Scientist: The target is a histidine kinase from Actinomycetes, possibly just one domain of it: MSYDLPRPAGRLLLTPEDKEAPARVRRLRRLGLGEHPEPALDAFADHLARHTGAPYAMVNFIDEHRQFFAGLRVPDVRPLTTTEEAKPEIGRCMERDHGFCPHVVVRRKALVLEDVRDYPRFAGNPVVDEFGIRSYLGAPLLDTTGMVLGTVCVADIEPRAWGKAGLEAIKSTAADLVARLERRETDWFPL

The starting binder is a nanobody, numbered sequentially along its chain: QVQLVESGGGLVQAGGSLTLSCVASGRTFFLYAMGWFRQAPGKEREFVAAISPDDGRTNYADSVKGRFTISRDDAKNTVYLQMNSLKPEETAVYYCAAELYFELSSRPSEYDYWGQGTQVTVSS

Where do they meet?

Colleague: On a helical surface of the target, where hydrophobic Ala40, Leu41, Phe44, Leu48 and Leu177 lie alongside His47, His51 and the charged Glu168, Asp176, Arg180 and Arg183. All structures and binding effects here are computed, not measured. Each candidate is compared with the template, the best design so far.

Scientist: What happens with the swaps L31I, P53G and E99R?

Colleague: The binder's Leu31, in CDR1, rests on the target's Phe44 and Thr173. Pro53 in CDR2 lies against the target's His47, while Glu99 in CDR3 has no steady partner. The predicted loss is large, with no reliable pose. Glycine may loosen CDR2, but the swaps can't be separated.

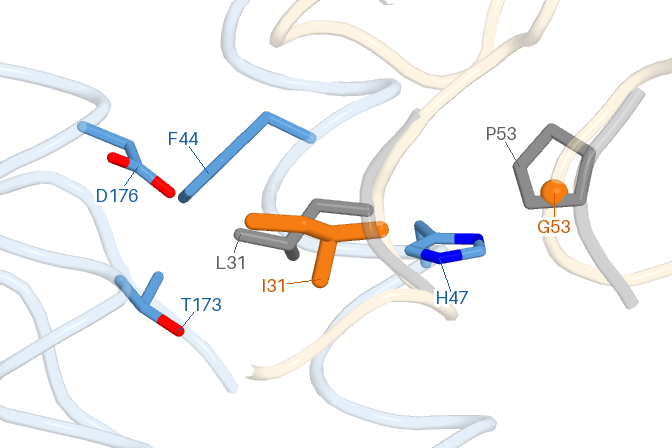
L31I and P53G near the target's Phe44, His47 and Thr173, with old side chains gray, new ones orange and target residues blue. Throughout, dashed lines are the polar contacts of just the one model drawn; some don't hold up in repeat predictions, and the text doesn't count them.

Scientist: And R27V, T28L and D112Q?

Colleague: In CDR1, Arg27 forms a salt bridge with the target's Glu168, and Thr28 touches Ser172 and hydrogen-bonds to Asp176. Asp112 in CDR3 pairs with the target's Arg180. This candidate ranks lower, and its placement is uncertain. Giving up those polar links together is a plausible cause.

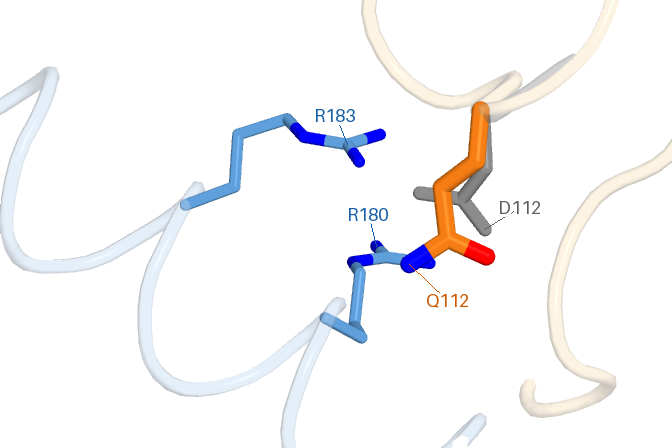
D112Q laid onto the template's pose, by the target's Arg180 and Arg183.

Scientist: What about L31T, F102L and D112E?

Colleague: Leu31 and CDR3's Phe102 both contact the target's Phe44, and Asp112 has its bridge to Arg180. The modelled interaction gets much weaker, leaving no trustworthy pose. Smaller side chains may cover Phe44 less well, and glutamate keeps the charge but changes its reach.

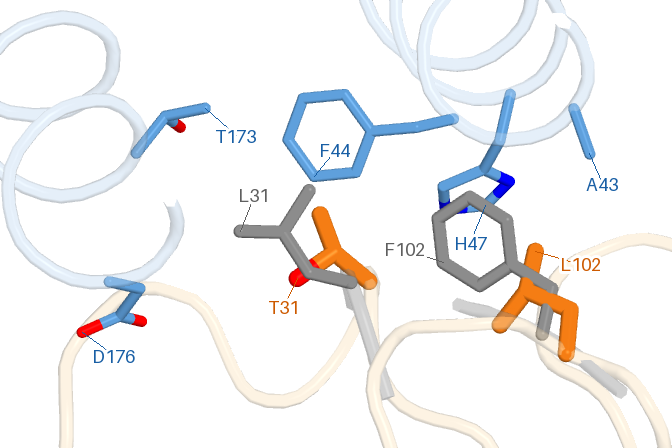
F102L and L31T laid onto the template's pose, near the target's Phe44, His47 and Thr173.

Scientist: Suppose the only swap is F102Y, on that ring against the target's Phe44?

Colleague: That is predicted to be very damaging, and no dependable pose emerges. Tyrosine adds only a hydroxyl, so I infer that this template has no room or partner for it there.

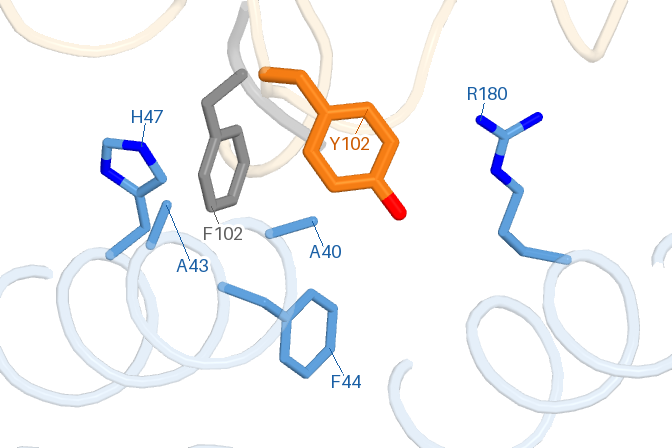
F102Y beside the target's Ala40, Ala43 and Phe44.

Scientist: How do L31W, D54A and F102I fare?

Colleague: Leu31 and Phe102 are again the contacts on Phe44, and Asp54 in CDR2 hydrogen-bonds to the target's His47. Predicted affinity falls sharply. With no clear pose, I can only suggest that tryptophan crowds the site, alanine forfeits the hydrogen bond, or isoleucine fits poorly.

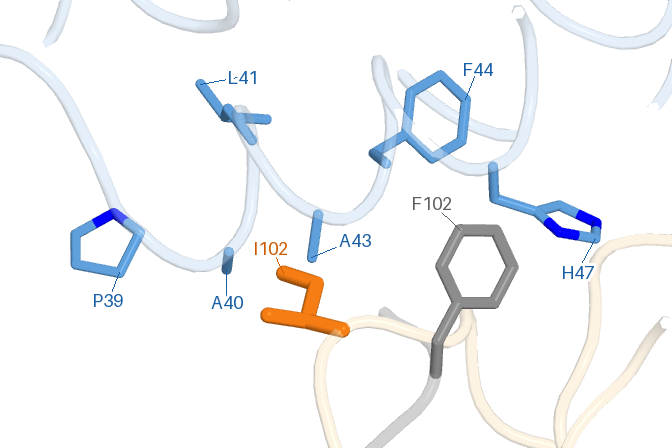
F102I laid onto the template's pose, near the target's Ala40, Ala43 and Phe44.

Scientist: What of P53L, L100A and D112E?

Colleague: Pro53 meets His47 and Asp112 meets Arg180. Leu100, in CDR3, nestles among the target's Phe44, Asp176, Leu177 and Arg180. The candidate ranks far lower and has no settled position. Alanine probably leaves a gap in that packing, though either other swap could contribute.

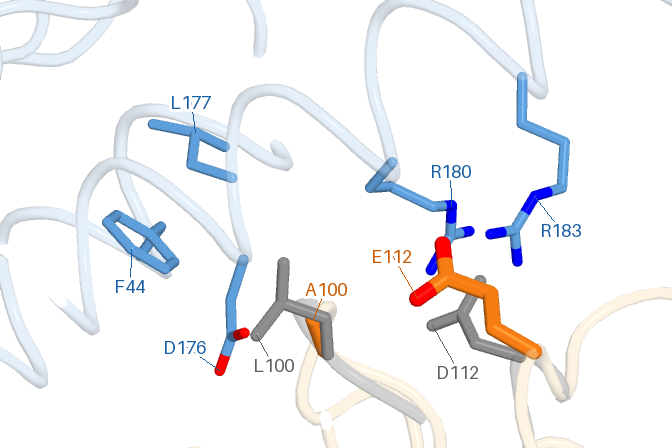
L100A and D112E laid onto the template's pose, near the target's Phe44, Leu177 and Arg180.

Scientist: And D54S with Y101F?

Colleague: Asp54 has its hydrogen bond to His47, while Tyr101 in CDR3 only grazes the target's Phe44. The pair is predicted to be advantageous, and both swaps enter the template. Ser54 hardly reaches His47 and Phe101 still only grazes Phe44, so the contacts don't explain the gain.

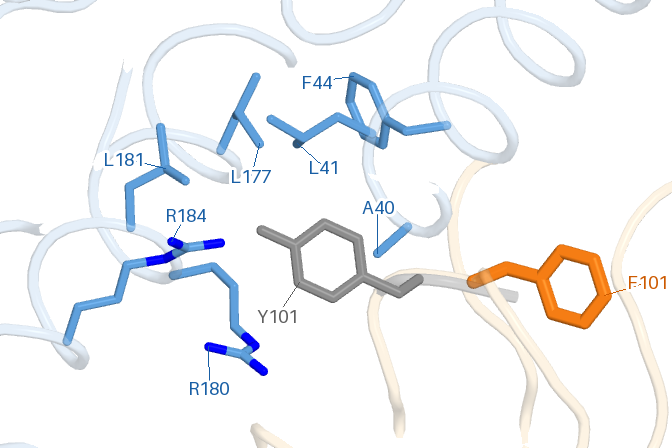
Y101F near the target's Leu41, Phe44 and Leu177.

Scientist: From there, what do Y32R, F101L and F102N do?

Colleague: Tyr32 in CDR1 lies against the target's Asp176 and hydrogen-bonds to it. Phe101 skims Phe44, and Phe102 now rests on the target's Ala40. The modelled interaction gets stronger, so all three are carried forward.

Arg32 forms a salt bridge with Asp176, and Asn102 just brushes Arg180. Leu101 settles among the target's Ala40, Leu41, Phe44, Leu177 and Arg180. Elsewhere, the binder's Leu31 gains contact with His47 and Leu48, and its Glu103 hydrogen-bonds to His47. The binder loses the Phe30 backbone bond to His47, the Leu100 contact with Leu177 and the Asp112 bridge to Arg180. Leucine may enter a hydrophobic patch that the rings missed, but no swap is tested alone here.

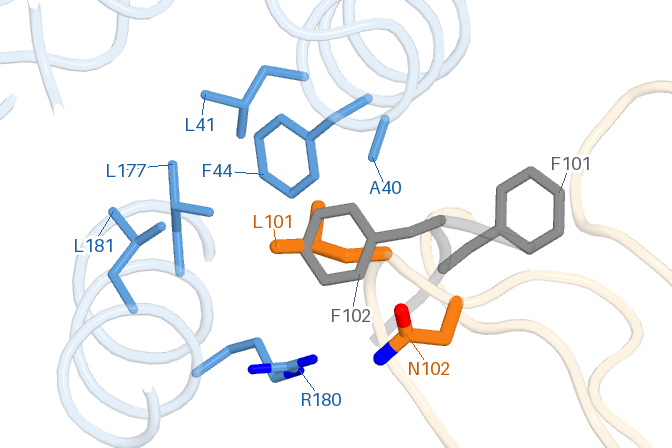
F101L and F102N, with the old binder laid onto the new pose, near the target's Ala40, Leu41, Phe44 and Leu177.

Scientist: How about F30S and P53Q?

Colleague: Phe30 in CDR1 covers the target's Leu48 and His51, and Pro53 still sits on His47. This brings a large predicted loss and no convincing pose. Both swaps trade a nonpolar ring for a polar side chain, which probably costs packing.

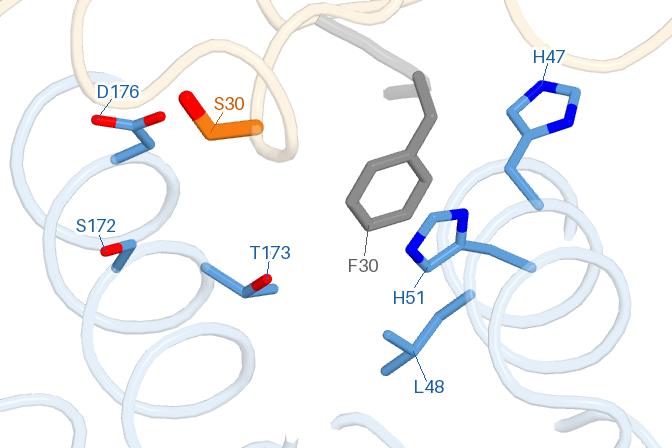
F30S laid onto the template's pose, near the target's Leu48 and His51.

Scientist: And R27W, P53S and S54Q?

Colleague: Arg27 leans on the target's Glu168. Pro53 and Ser54 both touch His47, the serine now through a hydrogen bond. The modelled interaction weakens greatly, with the binder's position unresolved. Every replacement of Pro53 so far accompanies a large loss, hinting that its rigidity matters, but each comes with other swaps.

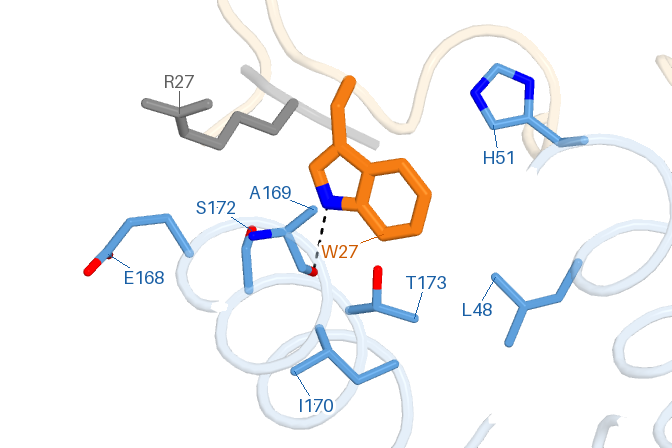
R27W near the target's Glu168, Ala169 and Ser172.

Scientist: What does T28L do alone?

Colleague: Thr28 sits against the target's Ser172 and Asp176, hydrogen-bonding to the aspartate. Predicted affinity drops steeply, and no reliable pose remains. Leucine is bulkier and has no hydroxyl, so this spot seems to need a small hydrogen-bond donor. That also fits the earlier candidate containing T28L.

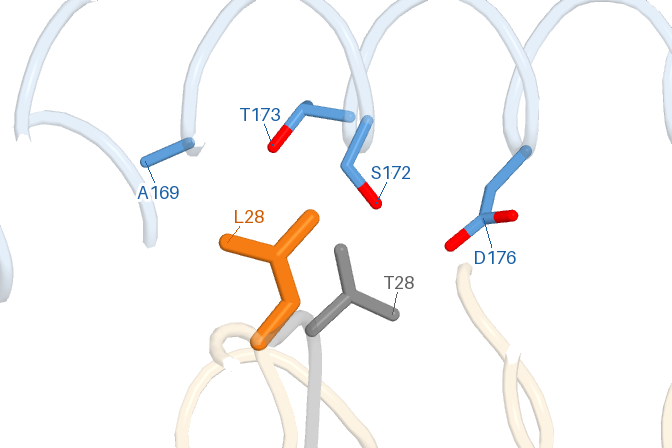
T28L beside the target's Ser172 and Asp176.

Scientist: What about F30Y with D112S?

Colleague: Phe30 lies on Leu48 and His51, and Asp112 now pairs with the target's Arg183. The swaps are predicted to be tolerated, ranking about level, and the template stays. Tyr30 keeps the same packing, and Ser112 hydrogen-bonds to Arg183. The binder's Glu99 picks up a salt bridge to Arg183 and contact with Arg180, while Glu103 leaves His47. An aromatic ring appears sufficient at 30, and Glu99 may compensate for the missing charge.

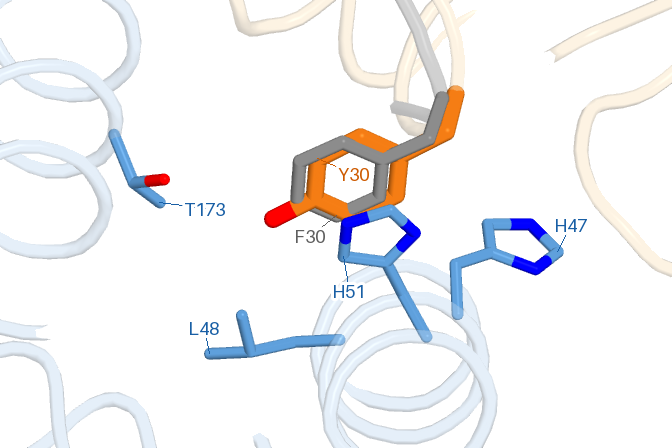
F30Y against the target's Leu48 and His51.

Scientist: And L31W with L101G?

Colleague: Leu31 touches the target's Phe44, His47, Leu48 and Thr173, and Leu101 fills the patch around Leu41 and Leu177. The candidate ranks much lower, without a credible pose. Glycine would empty that patch and tryptophan may overfill its own space. Either could be responsible.

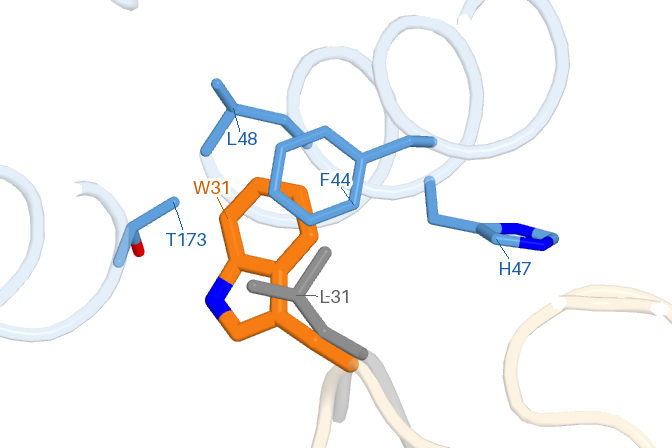
L31W laid onto the template's pose, among the target's Phe44, His47, Leu48 and Thr173.

Scientist: What happens with R32Y, which trades the arginine paired with the target's Asp176 for the original residue?

Colleague: Predicted affinity rises, and the swap joins the template. Tyr32 again hydrogen-bonds to Asp176 and packs against it, while Leu31 loses touch with His47. A ring with a hydroxyl may suit this spot better than a flexible charged chain. It also suggests that the earlier gain came from the swaps at 101 and 102, despite Arg32.

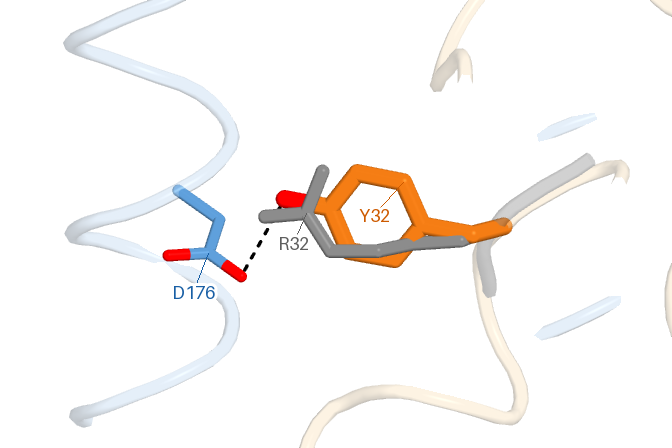
R32Y beside the target's Asp176.

Scientist: And L101I?

Colleague: Leu101 contacts the target's Ala40, Leu41, Phe44, Leu177 and Arg180. The result is a predicted loss, so leucine stays. Ile101 keeps Ala40 and Arg180 but no longer reaches Leu41, Phe44 or Leu177. The two residues are equal in size, so isoleucine's branching nearer the backbone probably spoils the fit.

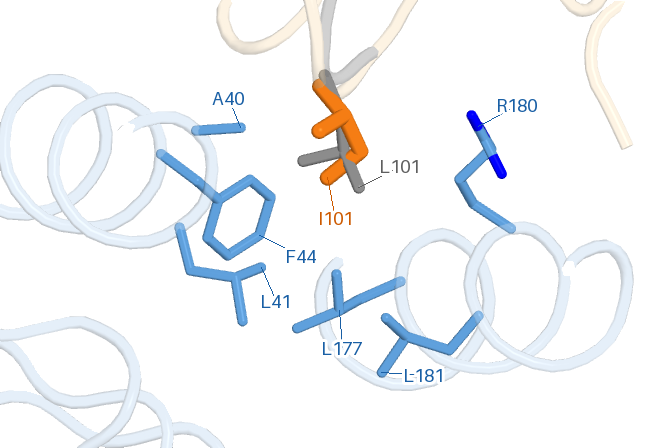
L101I near the target's Leu41, Phe44 and Leu177.

Scientist: Which design is best overall?

Colleague: The one carrying D54S, Y101L and F102N relative to the start. It ranks far higher than the starting nanobody, with a confidently predicted interface. Its sequence is: QVQLVESGGGLVQAGGSLTLSCVASGRTFFLYAMGWFRQAPGKEREFVAAISPSDGRTNYADSVKGRFTISRDDAKNTVYLQMNSLKPEETAVYYCAAELLNELSSRPSEYDYWGQGTQVTVSS

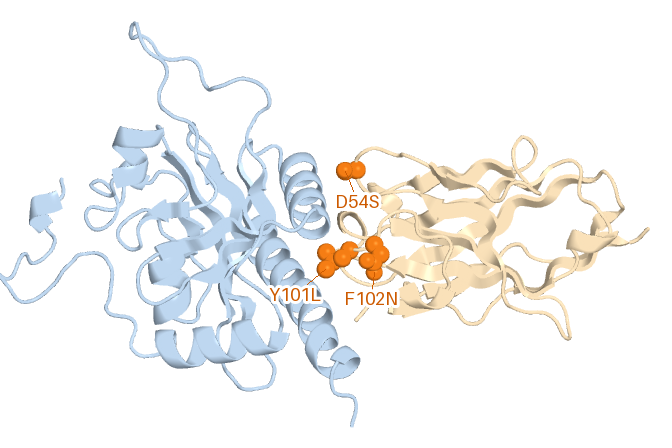
The final complex, with the target pale blue, the binder pale orange and side chains that differ from the start as orange spheres.

Scientist: So what does this target want from a binder?

Colleague: The predictions favor leucines at binder positions 31, 100 and 101 around the target's Phe44, with the clearest evidence at 101, where leucine also reaches Leu41 and Leu177. They favor Thr28 and Tyr32 hydrogen-bonding to the target's Asp176, and an aromatic ring at 30 over Leu48 and His51.

In the best design, the binder's Pro53, Ser54 and Glu103 engage the target's His47. Arg27 pairs with Glu168, and Asp112 with Arg180 and Arg183, although serine at 112 is tolerated alongside Tyr30. Position 102 seems to depend on its neighbors, since asparagine is accepted together with Leu101.

The swaps to avoid, on these predictions, are leucine at 28, isoleucine at 101, arginine at 32 and, at least in the starting loop, tyrosine at 102. Replacing Pro53 or Leu31, or shrinking Leu100 or Leu101, also looks risky, though that evidence comes only from combined swaps.